# A minibinder against a Sel1 repeat protein

One aspartate stood out on the target, a Sel1 repeat family protein from *Thiospirillum jenense*. It lay between a hydrophobic patch and a run of charged residues, and both the first and second helices of the 86-residue starting binder reached it.

Target sequence: MQLLAEQGNAKAQSNLGVMYENGRGVAQDYAEAVRWFRKAADQGDAKAQLNFGVKYFEGRGIKQDYAEALRWFRKAADQGFAQAQSNLGVMYAEGQGVTQDDAEALKWFKLAEAAGNTDATKACAELSKLMTPEQIATAQQRATEWMQKRQATAPQ

Starting binder: SGSVYGVNAFIVKRAVRLLKEGKLSEEEAREILRRYADYIVRRYSPEALREQARAHWEAVREEFGEEFANEALREFLRHLREAARR

Computed backbone of the complex, before any changes:
């Protein structure tokens, strides 16, 4: 795994980052985890983009920065990664790194739900109870538009 | 997992904010807490529940102060105990 990661294999880099984060097979080291996640994330690995975003969100091994977390979650979310979509939903609901926007939050939770994230199902239900019918309709329209754009520009 | 603490914890924080802003009654806020407690008790291990409670307390303390966070935590733990007994 480490040799493949050193040779530039994005999946191996992402997995090595997780090992350093959890201290599995190596001593736990958040700075090393960040370095490996960055390498894999730069190559477009969605799991690494998610995990790199989490590091920015938490400020572990790197200075906390919600704007950077949002950028990296967005990259993973645009690839359809359900957990990144769910994290975006939280950030928009809380106004973390962005102006708070329940319609955008619900959009991302709906997309995460469609991608199989069961926490997003609960989030959709609870958040909707606090929204106007107009806000709910806006969220649905945005989710539909996102799905249509993704189908038209399907990634390789 | 890559989750930014419990995804649904933001609902509890939102309920507290709306309550303080007068946009939600105490009864409505209590119902949100009850539904949330019921959900997480079925989803998380006891160890994970303690971590969720800590994260919840910290989020409320950061925005609303320690005294309010302690009171909200007591209510939240009461709902968790009730949900666990079912």
């Amino acid at each position: 795994m480490q040799l493949l990661a050193e040779q530039g294999n994005a999946k191996a880099q992402s997995n090595l980052g997780v090992m350093y984060e959890n201290g599995r097979g190596v001593a736990q080291d958040y700075a090393e985890a960040v370095r490996w996640f960055r390498k894999a994330a730069d190559q477009g690995d969605a799991k690494a983009q998610l995990n790199f975003g989490v590091k920015y969100f938490e400020g572990r091994g790197i200075k906390q920065d919600y704007a950077e977390a949002l950028r990296w979650f967005r990259k993973a979310a645009d690839q359809g990664f359900a957990q990144a979509q769910s994290n975006l939903g939280v950030m928009y609901a809380e106004g973390q790194g962005v102006t708070q926007d329940d319609a955008e939050a619900l959009k991302w939770f709906k997309l995460a739900e469609a991608a199989g994230n069961t926490d997003a199902t609960k989030a959709c239900a609870e958040l909707s109870k606090l929204m106007t019918p107009e806000q709910i309709a806006t969220a649905q329209q945005r989710a539909t538009e996102w799905m249509q754009k993704r189908q038209a520009t399907a990634p390789q | 997992s890559g989750s930014v603490y419990g995804v649904n914890a933001f609902i509890v924080k939102r309920a507290v904010r709306l309550l303080k802003e007068g946009k939600l009654s105490e009864e409505e806020a209590r119902e949100i807490l009850r539904r949330y407690a019921d959900y997480i008790v079925r989803r998380y291990s006891p160890e994970a529940l303690r971590e969720q409670a800590r994260a919840h307390w910290e989020a409320v303390r950061e925005e609303f102060g320690e005294e309010f966070a302690n009171e909200a935590l007591r209510e939240f733990l009461r709902h968790l105990r009730e949900a666990a007994r079912r």

All structures and outcomes here were computational predictions, and none was tested experimentally. Each step made substitutions in the incumbent, the best binder so far. Substituted residues are always the binder's, and their contact partners the target's.

## The helices and the charged rim

Step 1, p.Tyr39Phe, removed the hydroxyl from a helix 2 tyrosine that hydrogen-bonded to target Asp119 and rested against Lys122. Predicted binding was weaker. The ring still touched both residues, but the hydrogen bond was gone, and binder Val7 lost target Val90. The hydroxyl probably helped anchor the helix to the aspartate.

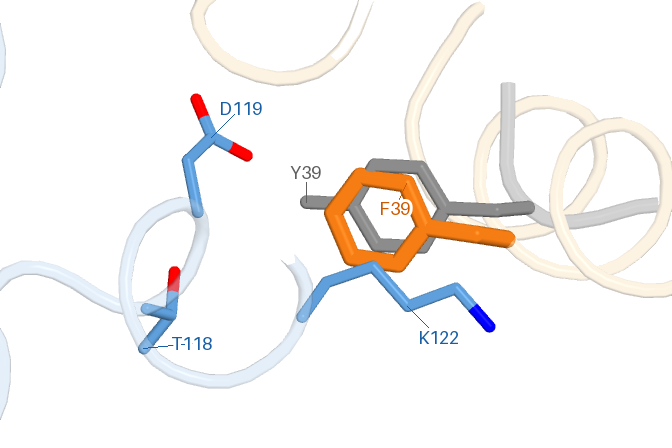
The p.Tyr39Phe substitution, with the old side chain in gray, the new one in orange, and target Thr118, Asp119 and Lys122 in blue. Dashes in these pictures mark polar contacts in a single prediction; the text follows the consensus of the predictions, so the two can differ.

Step 2 was p.Ile11Val/p.Arg43Gln. Ile11 in helix 1 had lain against target Glu126, and Arg43 in helix 2 had formed a salt bridge with Asp119. Predicted affinity decreased sharply, and the binder could not be placed reliably. Losing both a methyl group and a charge may have loosened the two helices together.

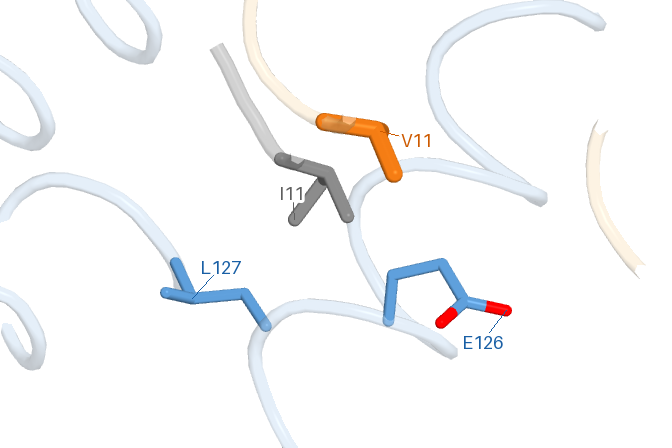
The p.Ile11Val substitution beside target Glu126 and Leu127.

In step 3, p.Val7Leu/p.Leu18Pro altered both ends of helix 1, where Val7 had touched target Val90, Phe109 and Asp119, and Leu18 had met Leu130. Predicted binding was much weaker, with no dependable model of the complex. Proline may have disrupted the helix, though crowding by the larger leucine was also possible.

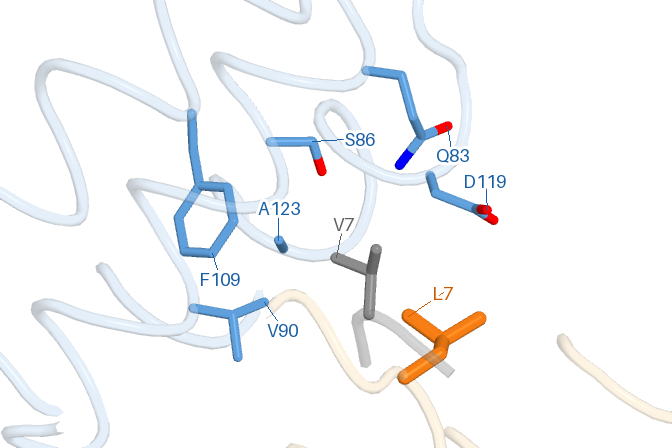
The p.Val7Leu substitution, overlaid on the earlier pose, near target Val90, Phe109 and Asp119.

Step 4 introduced p.Arg35Gln/p.Tyr39Ala in helix 2. Arg35 had paired with target Glu126 while close to the like charges of Lys122 and Lys129, and Tyr39 had engaged Asp119 and Lys122. A large decrease in predicted affinity followed, leaving the pose uncertain. Any relief from repulsion was probably outweighed by removing the salt bridge and the tyrosine.

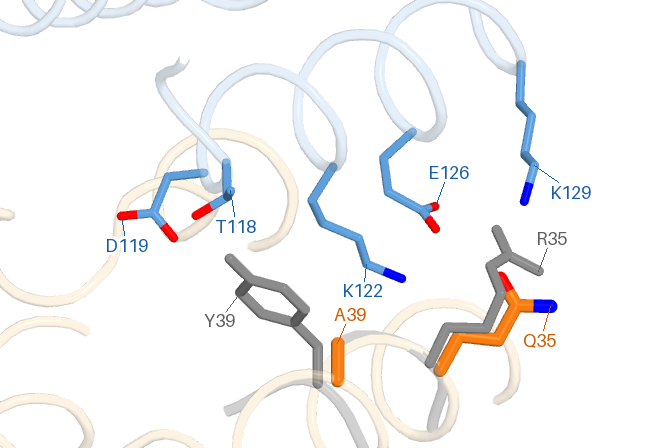
The p.Arg35Gln/p.Tyr39Ala substitutions, overlaid on the earlier pose, near target Asp119, Lys122, Glu126 and Lys129.

## The N-terminal loop and adjoining helices

Step 5 combined p.Gly2Arg/p.Val7Lys/p.Arg35Asn. In the loop, the Gly2 backbone had hydrogen-bonded to target Asn87, while Val7 sat on the Val90 and Phe109 patch and Arg35 paired with Glu126. Predicted affinity decreased. Arg2 kept the backbone bond and gained a salt bridge to target Glu21, though close to the positive Lys55. Lys7 left the patch, Asn35 only grazed the target, and binder Ser3 and Tyr5 reached target Asp119. The loop seemed to have rearranged, perhaps because lysine suited the hydrophobic patch poorly.

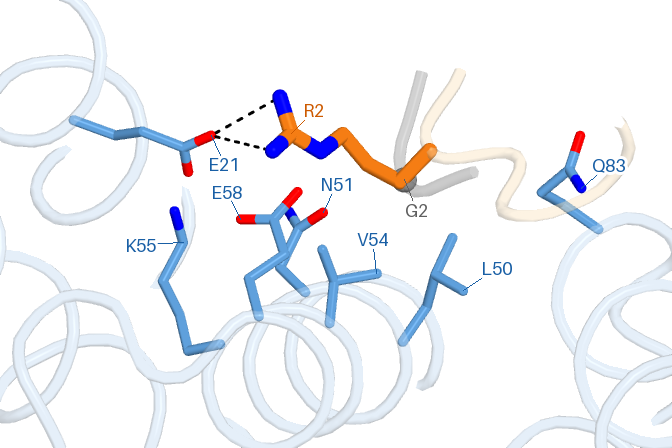
The p.Gly2Arg substitution among target Glu21, Leu50, Asn51 and Lys55.

Step 6, p.Arg17His, replaced a helix 1 arginine that formed a salt bridge with target Glu94. This alone made predicted binding far weaker, and no reliable pose emerged. Histidine, shorter and mostly neutral, probably could not sustain the pairing.

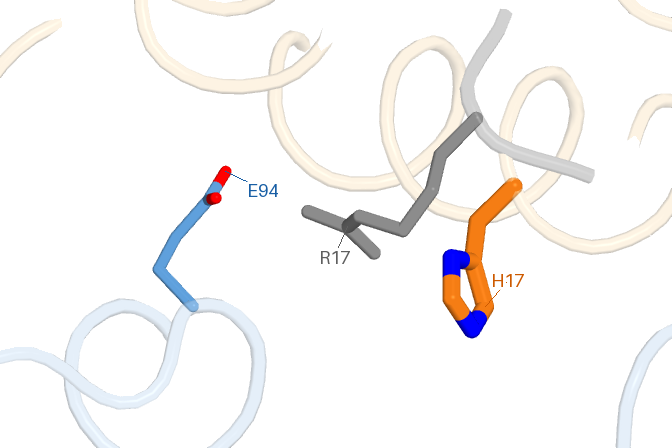
The p.Arg17His substitution beside target Glu94.

Step 7, p.Val16Leu, changed a helix 1 residue with no consistent target contact. Predicted affinity increased, and the variant replaced the starting design as the incumbent. Leu16 made no steady contact either, so the interface did not explain the gain. Leucine's greater preference for helices may have contributed.

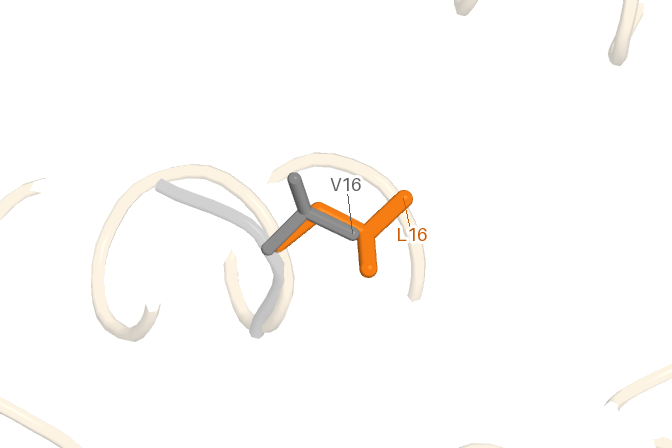
The p.Val16Leu substitution, with no target residue near enough to draw.

Step 8 made p.Gly6Val/p.Leu24Pro in the loops flanking helix 1. Gly6 had lacked a steady partner, and Leu24 had only brushed target Leu130. Predicted binding became much weaker, and the binder's placement was unreliable. Both new residues restrict the backbone and might have disfavored the loop shapes needed for docking.

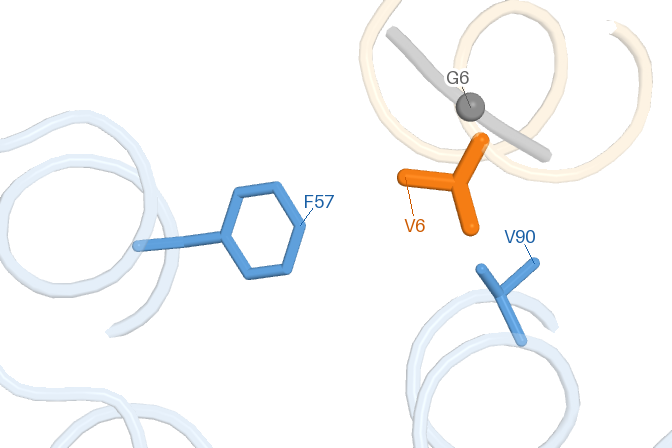
The p.Gly6Val substitution, overlaid on the earlier pose, near target Phe57 and Val90.

## Around the target's aspartates

Step 9 was p.Ser1Ala/p.Arg43Gln. The terminal Ser1 had grazed target Gln83, and Arg43 had paired with Asp119. Predicted affinity decreased. Ala1 kept its faint contact, whereas Gln43 lost the salt bridge and merely brushed target Thr118. As in step 2, the missing charge was a plausible cause, although neither step isolated it.

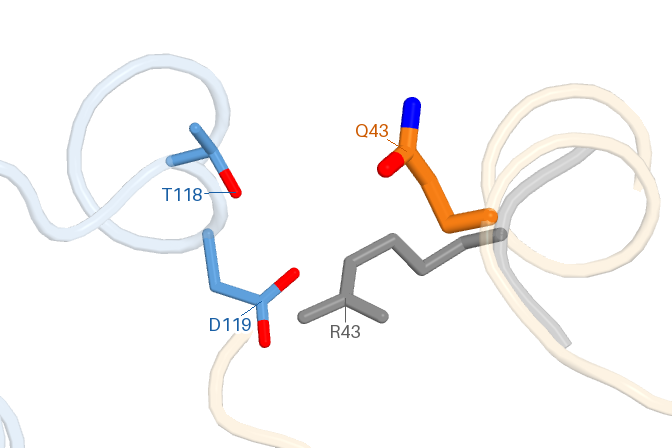
The p.Arg43Gln substitution beside target Thr118 and Asp119.

Step 10 brought p.Arg14Lys/p.Tyr36Ile. Arg14 in helix 1 had paired with target Asp102, hydrogen-bonded to the Ala93 backbone and touched Leu130, while Tyr36 in helix 2 had no steady partner. Predicted binding was stronger, and both substitutions were carried forward. Lys14 gave up the backbone bond, kept the other contacts and added target Leu127. Ile36 reached target Glu126. Better nonpolar packing at either position could have accounted for the gain.

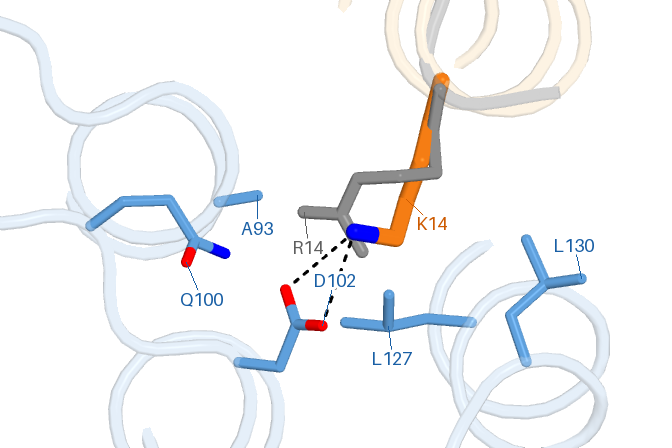
The p.Arg14Lys substitution among target Ala93, Asp102, Leu127 and Leu130.

## The hydrophobic patch and its edges

In step 11, p.Phe10Tyr/p.Leu18Val changed helix 1, where Phe10 had nestled among target Val90, Ala93, Glu94, Phe109 and Ala123, and Leu18 touched Leu130. The result was weaker predicted binding. Tyr10 hydrogen-bonded to target Asp102 and met Leu127 but left Val90, Glu94 and Ala123, while Val18 still reached Leu130. Binder Val4 also lost its backbone bond to target Asn87. Satisfying the hydroxyl may have pulled the ring out of position.

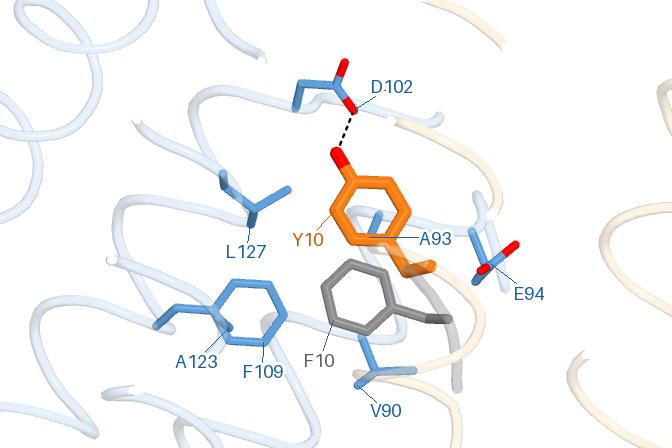
The p.Phe10Tyr substitution among target Val90, Ala93, Asp102 and Phe109.

Step 12 was p.Ser3Met/p.Val7Gln. Ser3 in the loop had skimmed target Gln83 and Asn87, and Val7 by then rested only on Asp119. Predicted affinity increased, giving a new incumbent. Met3 lay against target Gln83 and Gln7 hydrogen-bonded to Ser86. Either the added surface or the neutral polar contact might have helped.

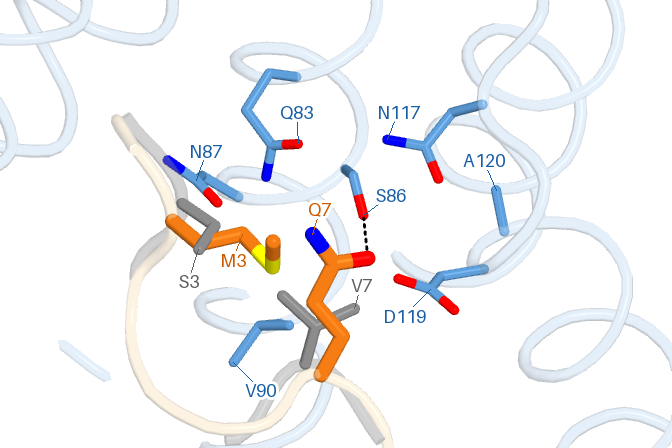
The p.Ser3Met/p.Val7Gln substitutions near target Gln83, Ser86, Asn87 and Asp119.

Step 13, p.Gln7Pro/p.Ile40Leu, replaced the glutamine bonded to target Ser86 and a helix 2 residue without steady contacts. Predicted binding was weaker. Pro7 touched target Phe109, Asp119 and Ala123, and Leu40 found no lasting partner. The cost may have come from the lost hydrogen bond or from altered packing within the binder.

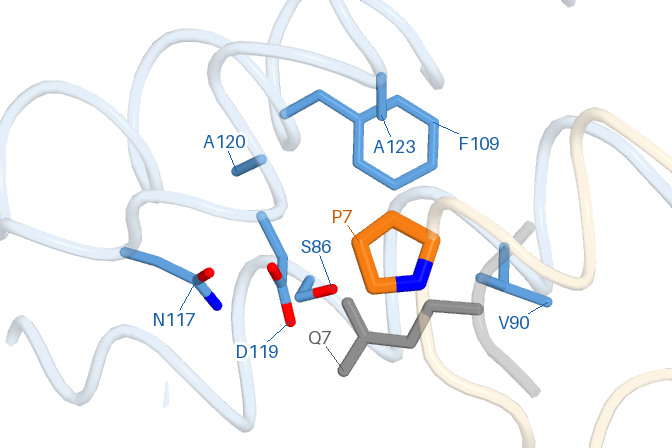
The p.Gln7Pro substitution among target Ser86, Phe109, Asp119 and Ala123.

Step 14 combined p.Val4Pro/p.Gln7Pro/p.Phe10Met. Val4 in the loop had touched target Phe57 and bonded through its backbone to Asn87, Gln7 had bonded to Ser86, and Phe10 had covered the hydrophobic patch. Predicted affinity increased, and all three entered the incumbent. Pro4 had no steady contact, but Pro7 and Met10 both lay on target Val90 and Phe109. Binder Tyr39 gained hydrogen bonds to the backbone of target Thr118 and Asp119. Given step 13, proline's value at the start of helix 1 probably depended on its neighbors, with flexible methionine perhaps letting it settle.

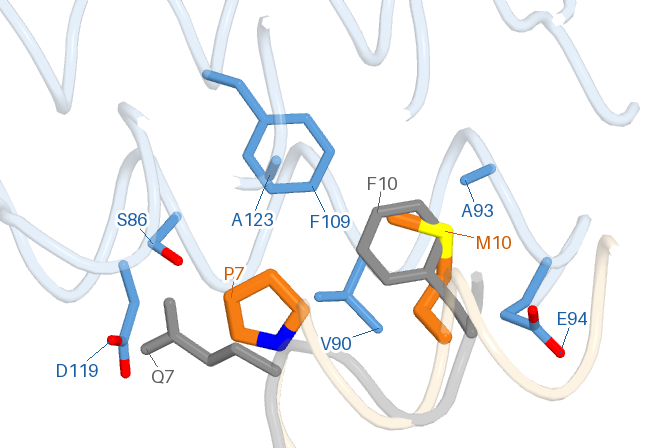
The p.Gln7Pro/p.Phe10Met substitutions near target Val90, Ala93, Glu94, Phe109 and Asp119.

Step 15 made p.Asn8Phe/p.Asp38Glu. Asn8 in helix 1 had lightly touched target Asp119 and Lys122, and Asp38 in helix 2 had no consistent partner. Predicted binding was weaker, so the incumbent stayed. Phe8 pressed against both target residues, while Glu38 remained unengaged. Binder Pro7 lost target Asp119 and binder Ile36 lost target Lys122, suggesting that the ring displaced existing contacts.

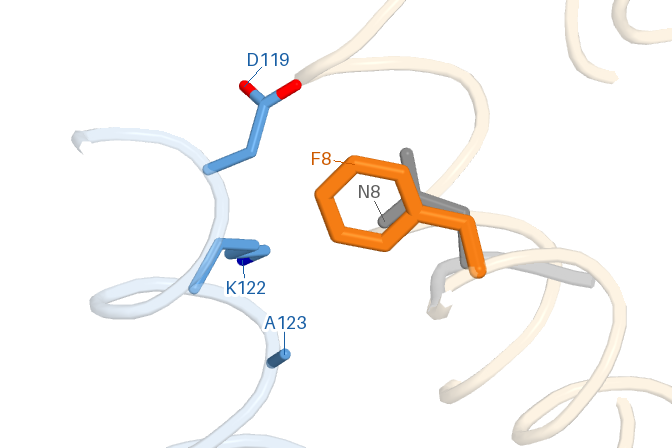
The p.Asn8Phe substitution beside target Asp119, Lys122 and Ala123.

## The whole interface

The best design came from step 14, and its predicted binding was far stronger than the starting binder's. It carried p.Ser3Met/p.Val4Pro/p.Val7Pro/p.Phe10Met/p.Arg14Lys/p.Val16Leu/p.Tyr36Ile. In its confidently modelled interface, Met3 occupied the site first held by Val4, against target Phe57, Phe73, Asn87 and Val90.

Final binder: SGMPYGPNAMIVKKALRLLKEGKLSEEEAREILRRIADYIVRRYSPEALREQARAHWEAVREEFGEEFANEALREFLRHLREAARR

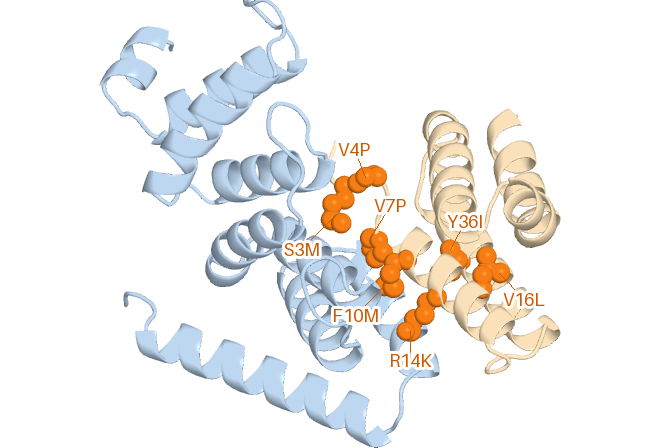
The final complex, with the target in pale blue, the binder in pale orange, and side chains that differ from the start as orange spheres.

The predictions favored a nonpolar center bordered by positive charges. Binder Met3, Pro7 and Met10 covered the target surface around Phe57, Val90 and Phe109, while binder Ile11 and Leu18 met target Leu127 and Leu130. Around them, binder Lys13 and Arg17 paired with target Glu94, Lys14 with Asp102, and Arg35 with Glu126. Target Asp119 was best served by a tyrosine at binder position 39 and an arginine at 43. Single substitutions gave the clearest support to Arg17, the Tyr39 hydroxyl and, away from the contacts, Leu16.

The predictions disfavored designs that removed the salt-bridging charges. With less certainty, because the changes came in combinations, they also disfavored valine at binder position 6, lysine at 7, a bulky ring at 8, tyrosine at 10, and proline at 18 or 24. Proline at 7 was favored only alongside Pro4 and Met10.